An exposed strand edge poses a double chemical problem: a binder must replace the water around its backbone while also fitting the mixture of greasy and charged side chains beside it. The site considered here, on a bacterial methylated-DNA--protein-cysteine methyltransferase, is built mostly of strands and loops. All structures and binding outcomes below are computed rather than measured.

Target sequence: MSYQAGIFETPLAPAVAVVDDRGALVQFFFAAQGSAEFPSLRGMAIRWNDEAIIPVVRQVGEYFENQRRHFDLPLAPMGSPFQKAVWAELTKIPFGTTMSYGELAARIGQPGGARAVGRANATNPIALVVPCHRVIGADGTLTGYAGGLPLKRALLEHEGVHRQNGQLELTGPLLPC

Starting minibinder, 67 residues: MKVEEKDGKVRVTLPASEMIDFLVKLRRAIKKAGEPTPQAIIKPDENGNDVYELPKELLEEVEKLDQ

Folding the sequences together gives this model.
């Protein structure tokens, strides 16, 4: 399996996308504070090729320009079966809506599993496109996001969520890591 | 950051935690210069650092952005 990566600007931060040899998205993250290494691809060679991620660049651009609310990109995240189940359920959360960790746990057949679901949400390798930013505390508080809480807040505000709670207070990461 | 030069190219070795910030600066330098994105492979060395090879002049452009 060979991987290709590219980097591009967004209104919030530079973003990195990694695709497999079929063009399926395997990683996407914002290069903001707490920039990620390539943890799921450690030990693998990654070819740098901005042309390989053109469909990602186009759809993310459309998202920030308010011309797209749903991504139509092939996805191939690496992870455990449990992580993949959580991430697949995340893709069903509509633009401009939110879900609690408990609700997400119930949807994957794991009621009472909010902590485990929170950990899986925090390890989502495909930010934005797999919308882990749409999962929040049951009381409406923002918790844990790999790119940091300011970025999570910015994505939610872009999607119009800020009106649902009036005022939002940022809290620390969802999981102690 | 370790830099090793050979035949007009440089091999840059960085901790994995620093490689993304370096690549952001490199992308901005390439765009500022109007150059095409270089073909390159990023892979870890035996110590877990990431290694990247690029033309020497592009590294000089990246270093100017740090100024």
């Amino acid at each position: 399996m060979s991987y290709q990566a590219g980097i591009f600007e967004t209104p919030l931060a530079p973003a990195v996308a990694v695709v497999d040899d079929r063009g399926a998205l395997v990683q996407f993250f914002f290069a903001a504070q707490g920039s990620a290494e390539f943890p799921s691809l450690r030990g693998m060679a990654i070819r740098w090729n901005d042309e390989a991620i053109i469909p990602v660049v186009r759809q993310v651009g459309e998202y920030f320009e308010n011309q797209r609310r749903h991504f139509d990109l092939p996805l191939a995240p690496m992870g455990s079966p449990f992580q993949k189940a959580v991430w697949a359920e995340l893709t069903k959360i509509p633009f401009g809506t939110t879900m609690s960790y408990g609700e997400l746990a119930a949807r994957i057949g794991q009621p009472g599993g909010a902590r485990a679901v929170g950990r899986a949400n925090a390890t989502n390798p495909i930010a934005l496109v797999v919308p882990c930013h749409r999962v929040i505390g049951a009381d409406g508080t923002l918790t844990g996001y790999a790119g940091g809480l300011p970025l999570k807040r910015a994505l939610l505000e872009h999607e119009g969520v800020h009106r649902q709670n009036g005022q939002l207070e940022l809290t620390g990461p969802l999981l102690p890591c | 950051m370790k830099v090793e030069e050979k035949d007009g190219k440089v091999r840059v070795t960085l901790p994995a935690s620093e490689m993304i910030d370096f690549l952001v600066k490199l992308r901005r330098a390439i765009k500022k210069a109007g150059e095409p994105t270089p073909q390159a492979i990023i892979k870890p060395d035996e110590n877990g650092n990431d290694v990247y090879e690029l033309p020497k002049e592009l590294l000089e452009e990246v270093e100017k952005l740090d100024q």

Residues belong to the binder unless assigned to the target. Each variant is built on the current lead, initially the starting design, and its replacements are kept only if predicted binding improves.

Variant 1 changes isoleucine 20 to valine and glycine 48 to alanine. Ile20, in helix 1, rests against target Val16, Phe29, Ala36 and Phe38; Gly48, in strand 4, grazes target Arg42. Engineered into the lead, the pair loosens predicted binding. No reliable bound arrangement emerges, so contacts cannot explain the loss.

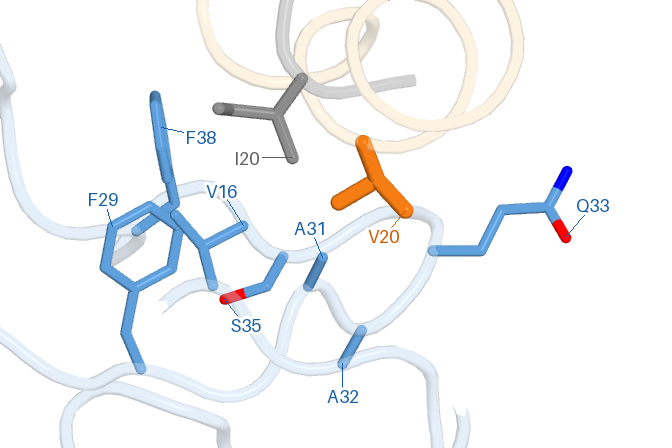
Isoleucine 20 to valine near target Val16, Phe29 and Phe38, with the old side chain gray, the new orange and target residues blue. These views use one predicted model apiece and draw its polar contacts as dashes; the text goes by what most predictions agree on, which may be fewer bonds.

Variant 2 changes arginine 11 to threonine, alanine 16 to proline and isoleucine 41 to glutamate. Arg11 (strand 2) has no stable target contact, Ala16 (helix 1) touches target Glu37, and Ile41 (strand 3) touches target Ala45. With these replacements in place, the target is predicted to be engaged better, and all three are kept. Pro16 only brushes target Glu37, while Glu41 additionally reaches target Arg47, and Tyr52 meets target Trp48. Placing an acid beside arginine may help, though no replacement is isolated.

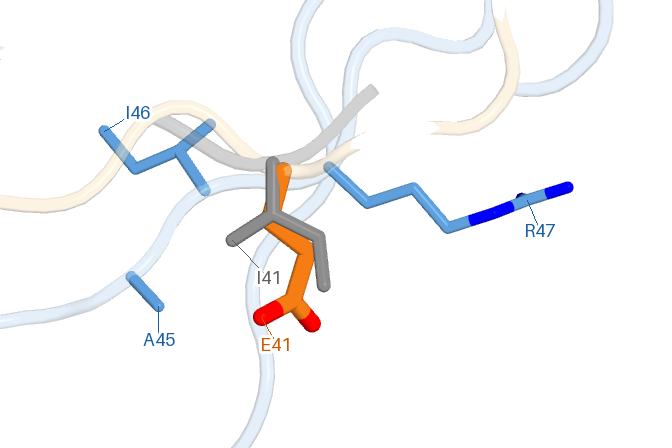
Isoleucine 41 to glutamate beside target Ala45, Ile46 and Arg47.

Variant 3 changes proline 38 to serine and tyrosine 52 to leucine. Loop residue Pro38 grazes target Trp48, and Tyr52 leans on it from strand 4. The result is a looser predicted binder than the current lead. Neither new residue holds a target contact, suggesting poorer coverage of the indole ring.

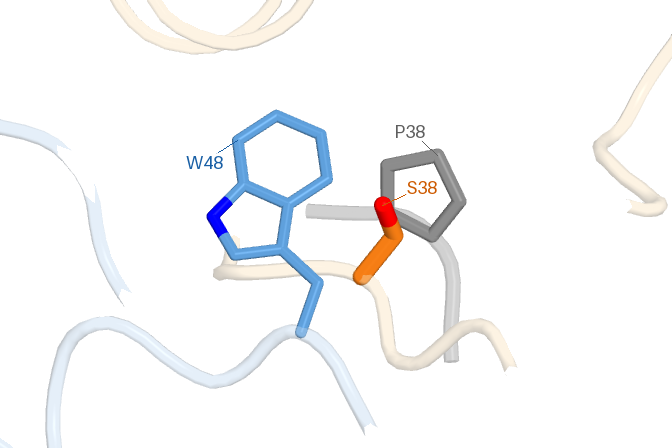
Proline 38 to serine beside target Trp48.

Variant 4 changes arginine 27 to leucine, isoleucine 42 to glutamine and aspartate 50 to valine. Arg27 (helix 1) hydrogen-bonds to the target's Ile7 backbone, lies against its Ile7 and Trp48, and forms a salt bridge with its Asp50. Ile42 (strand 3) pairs backbones with target Ile46; binder Asp50 (strand 4) has no stable target contact. The replacements reduce predicted affinity. The binder shifts: Leu27 touches only target Ile7, Gln42 moves to target Leu41, and Val50 grazes target Arg42. Losing arginine's polar anchoring is a plausible cause.

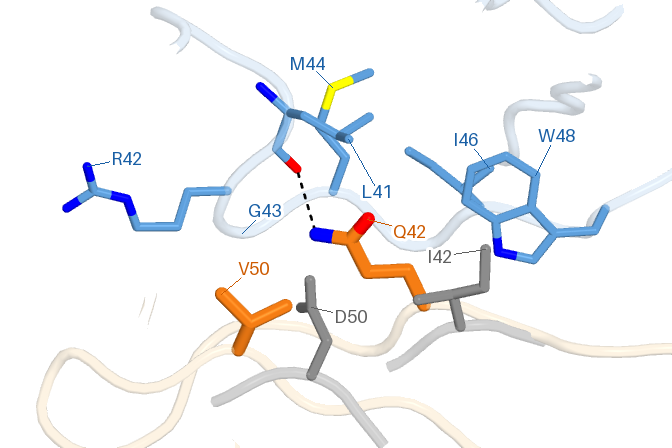
Isoleucine 42 to glutamine and aspartate 50 to valine near target Leu41, Arg42 and Ile46.

Variant 5 changes isoleucine 20 to valine, valine 24 to isoleucine and glutamine 39 to aspartate. In helix 1, Ile20 contacts target Phe29 and Phe38, and Val24 contacts target Pro14; loop residue Gln39 hydrogen-bonds to target Arg47. Predicted association is on par with the current lead, which stays. Val20 keeps both aromatic partners, Ile24 adds target Ile7, and Asp39 and Glu41 form salt bridges with target Arg47, without net gain. Valine's tolerance here casts suspicion on Ala48 in variant 1.

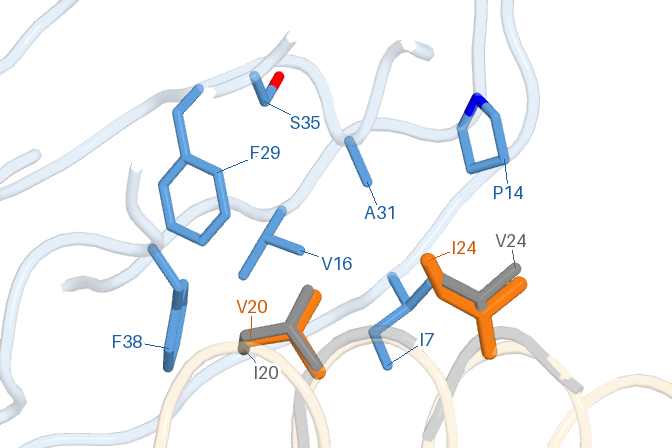
Isoleucine 20 to valine and valine 24 to isoleucine near target Ile7, Pro14, Phe29 and Phe38.

Variant 6 changes serine 17 to threonine and proline 44 to leucine. Ser17 (helix 1) has no lasting target contact, while Pro44 (strand 3) sits against target Gly43 and Met44. The pair is predicted to be detrimental to binding. The binder cannot be placed with confidence; perhaps compact, rigid proline suits that target loop better.

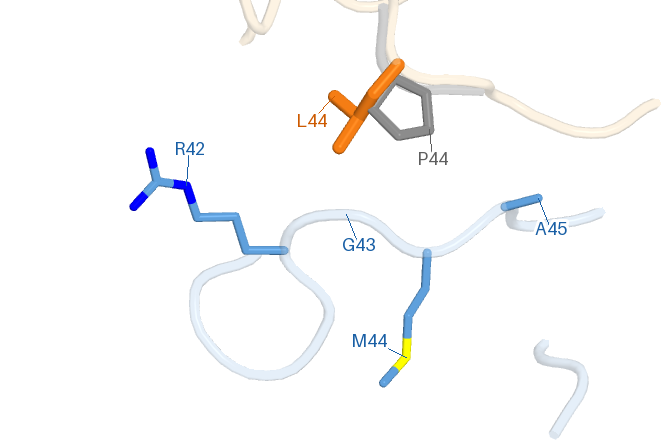
Proline 44 to leucine, overlaid on the earlier design's pose, near target Gly43 and Met44.

Variant 7 changes aspartate 21 to tyrosine, leucine 26 to methionine and arginine 27 to leucine, all in helix 1. Asp21 has no stable target contact, Leu26 touches target Trp48, and Arg27 engages target Ile7, Trp48 and Asp50. Introduced into the lead, they loosen modelled binding. Tyr21 gains packing and hydrogen bonds around target Ala32, but Met26 disengages, Leu27 makes only nonpolar contacts, and the shifted binder loses its pairing with target Ile46. The new contacts apparently cannot repay those losses.

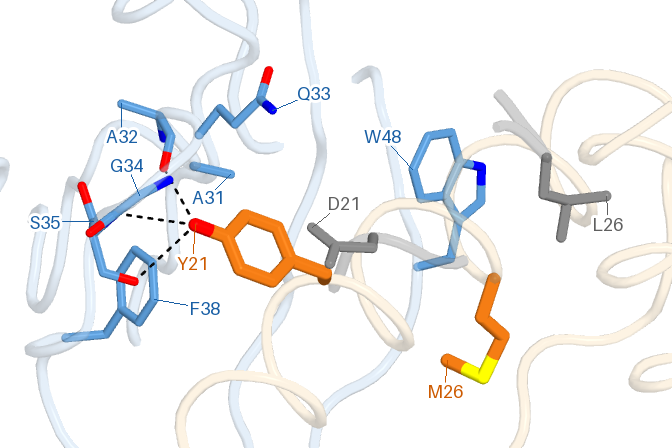
Aspartate 21 to tyrosine and leucine 26 to methionine with target Ala32, Phe38 and Trp48.

Variant 8 changes leucine 26 to tryptophan and, in the loop, threonine 37 to tyrosine. Both original residues touch target Trp48. With the pair in place, predicted engagement is worse. No trustworthy complex results, so crowding by the larger rings is only a conjecture.

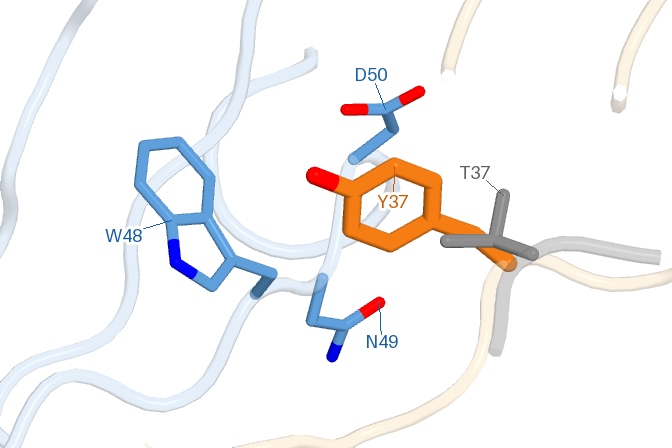
Threonine 37 to tyrosine near target Trp48, Asn49 and Asp50.

Variant 9 changes arginine 27 to phenylalanine, arginine 28 to asparagine and isoleucine 42 to methionine. The helix 1 arginines form salt bridges with target Asp50 and Glu9, respectively, and Ile42 pairs with target Ile46. This variant is a looser predicted binder than the current lead. Its placement is uncertain, but neither neutral successor to the arginines could keep a salt bridge.

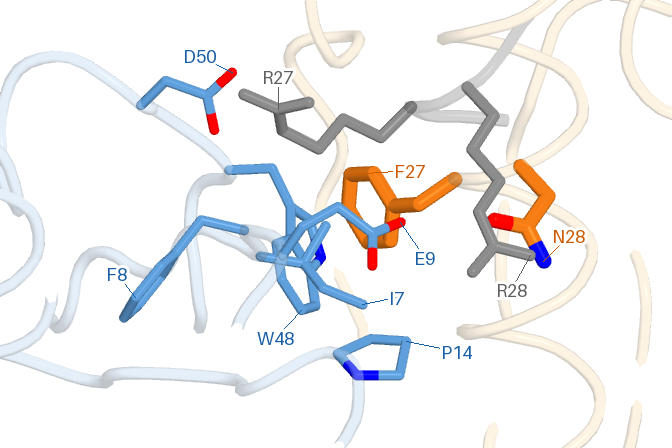
Arginine 27 to phenylalanine and arginine 28 to asparagine near target Ile7, Glu9 and Asp50.

Variant 10 changes glutamine 39 to asparagine and alanine 40 to serine. Gln39 hydrogen-bonds to target Arg47, and Ala40 (strand 3) brushes target Trp48. The replacements enhance predicted affinity and are carried forward. Asn39 retains the hydrogen bond, and Ser40 lightly touches target Arg47 and Trp48. Neighboring Glu41 gains a salt bridge with target Arg47, although that bridge also appears in variant 5 without net benefit, leaving the explanation incomplete.

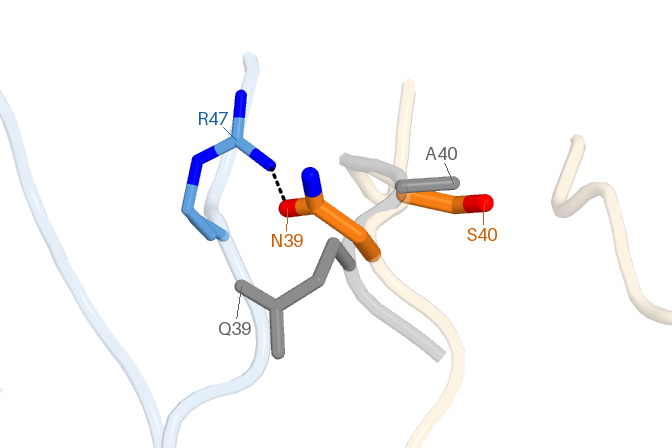
Glutamine 39 to asparagine and alanine 40 to serine beside target Arg47.

Variant 11 changes proline 16 to tyrosine, leucine 26 to phenylalanine and arginine 27 to methionine. Pro16 contacts target Glu37, Leu26 contacts target Trp48, and Arg27 engages target Ile7, Trp48 and Asp50. Predicted association is strongly disfavored relative to the current lead. Tyr16 finds target Phe38, Phe26 holds no contact, and Met27 merely rests on target Ile7. The Glu41 salt bridge also disappears, so lost polar interactions probably contribute.

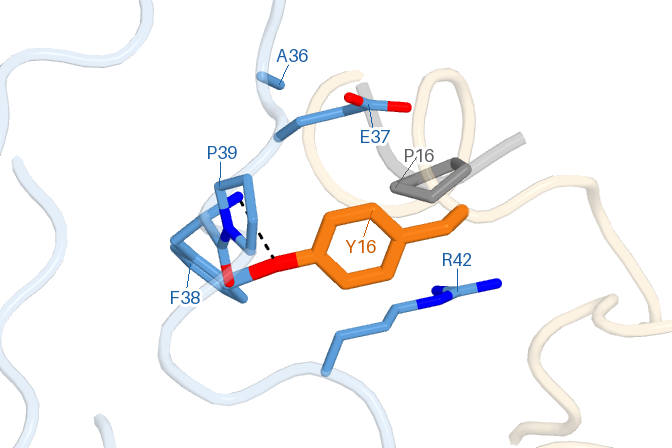
Proline 16 to tyrosine near target Glu37, Phe38 and Arg42.

Variant 12 changes aspartate 21 to proline, isoleucine 42 to glutamine and glutamate 60 to proline. Ile42 touches target Phe38 and pairs with target Ile46; Asp21 and Glu60 (helix 2) lack stable target contacts. The combination is predicted to benefit binding and becomes the lead. Neither proline engages the target, but Gln42 preserves the backbone pairing and hydrogen-bonds to target Trp48, while Ile20 reaches target Val16 and Trp48. Glutamine may be useful when Arg27 holds the binder in register, support it lacks in variant 4, though the prolines could also contribute.

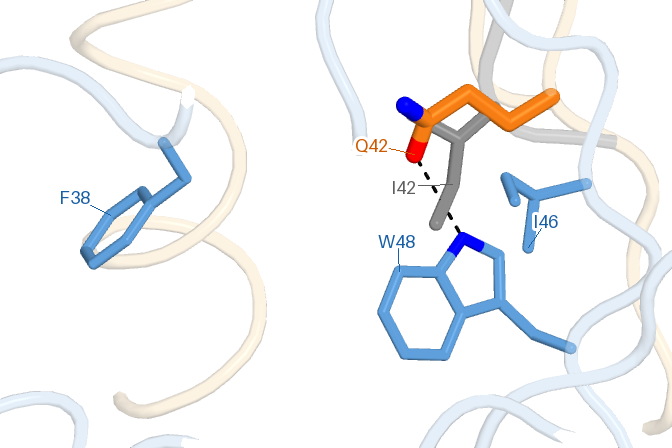
Isoleucine 42 to glutamine among target Phe38, Ile46 and Trp48.

Variant 13 changes arginine 28 to phenylalanine and asparagine 39 to isoleucine. Arg28 forms a salt bridge with target Glu9, and Asn39 now lies against target Asn49. Built into the lead, the pair greatly loosens predicted binding. There is no dependable complex to inspect, but depriving target Glu9 of its counter-charge is a likely cost.

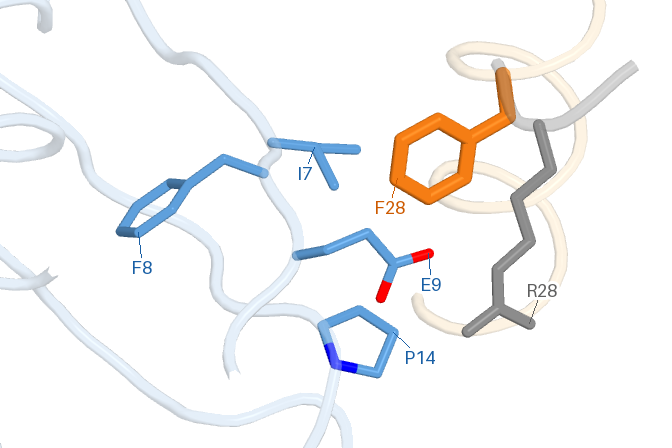
Arginine 28 to phenylalanine near target Glu9 and Pro14.

Variant 14 changes asparagine 39 to isoleucine and tyrosine 52 to leucine. The original residues touch target Asn49 and Trp48, respectively. With both replacements in place, modelled engagement is better, and both are kept. Ile39 spans target Arg47 and Asn49, possibly covering their nonpolar portions, while Leu52 skims target Trp48. Each replacement also occurs in a weaker variant, which points toward their companions there, Phe28 and Ser38, as the liabilities, although the background has changed since variant 3.

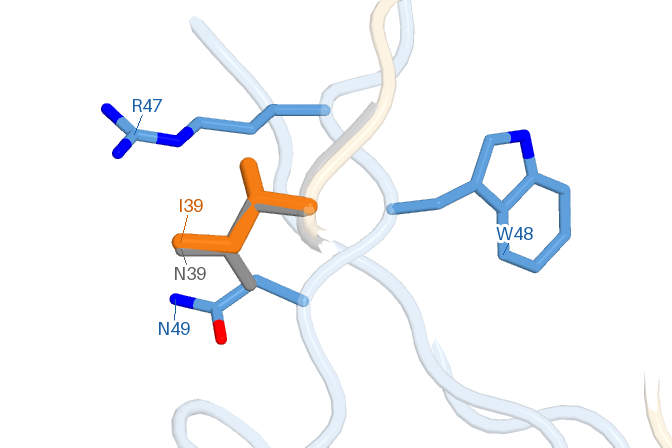
Asparagine 39 to isoleucine beside target Arg47, Trp48 and Asn49.

Variant 15 changes isoleucine 39 to glutamate and glutamine 42 to isoleucine. Ile39 contacts target Arg47 and Asn49, and Gln42 hydrogen-bonds to target Ile46 and Trp48. The resulting binder is predicted to be looser than the current lead. Glu39 keeps the packing and adds a salt bridge with target Arg47. Ile42 retains the backbone pairing but loses the bond to target Trp48, and Ile20 and Val24 lose some packing. These losses may outweigh an added ion pair.

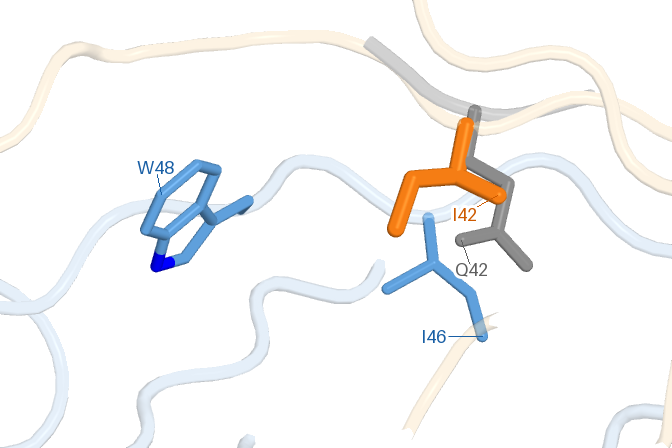
Glutamine 42 to isoleucine beside target Ile46 and Trp48.

The best design is variant 14, which has a confidently modelled interface and is predicted to bind far better than the start. It carries Thr11, Pro16, Pro21, Ile39, Ser40, Glu41, Gln42, Leu52 and Pro60.

Final sequence: MKVEEKDGKVTVTLPPSEMIPFLVKLRRAIKKAGEPTPISEQKPDENGNDVLELPKELLPEVEKLDQ

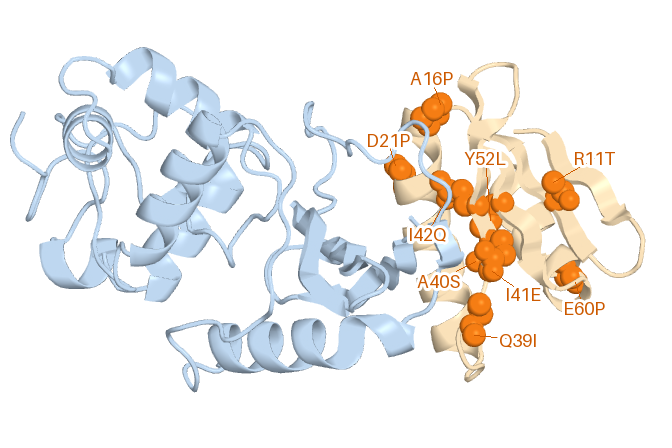
The final complex, with the target pale blue, the binder pale orange and side chains that differ from the start as orange spheres.

The predictions favor a binder whose helix and strand work together. On helix 1, aliphatic side chains at 20, 23 and 24 cover target Ile7, Pro14, Val16, Leu41 and Trp48, while arginines at 27 and 28 meet target Asp50 and Glu9. On strand 3, the backbones of 40 and 42 pair with target Trp48 and Ile46. Around that pairing, the favored combination has threonine at 37 bonding to target Asp50, isoleucine at 39 and glutamate at 41 against target Arg47, glutamine at 42 bonding to target Trp48, and proline at 44 against target Gly43.

The predictions disfavor every variant that removes either helix arginine or enlarges Leu26, although these changes always come with others. They also show no net benefit in variants with an acid at 39, and they argue against gaining new contacts at the expense of the strand's register.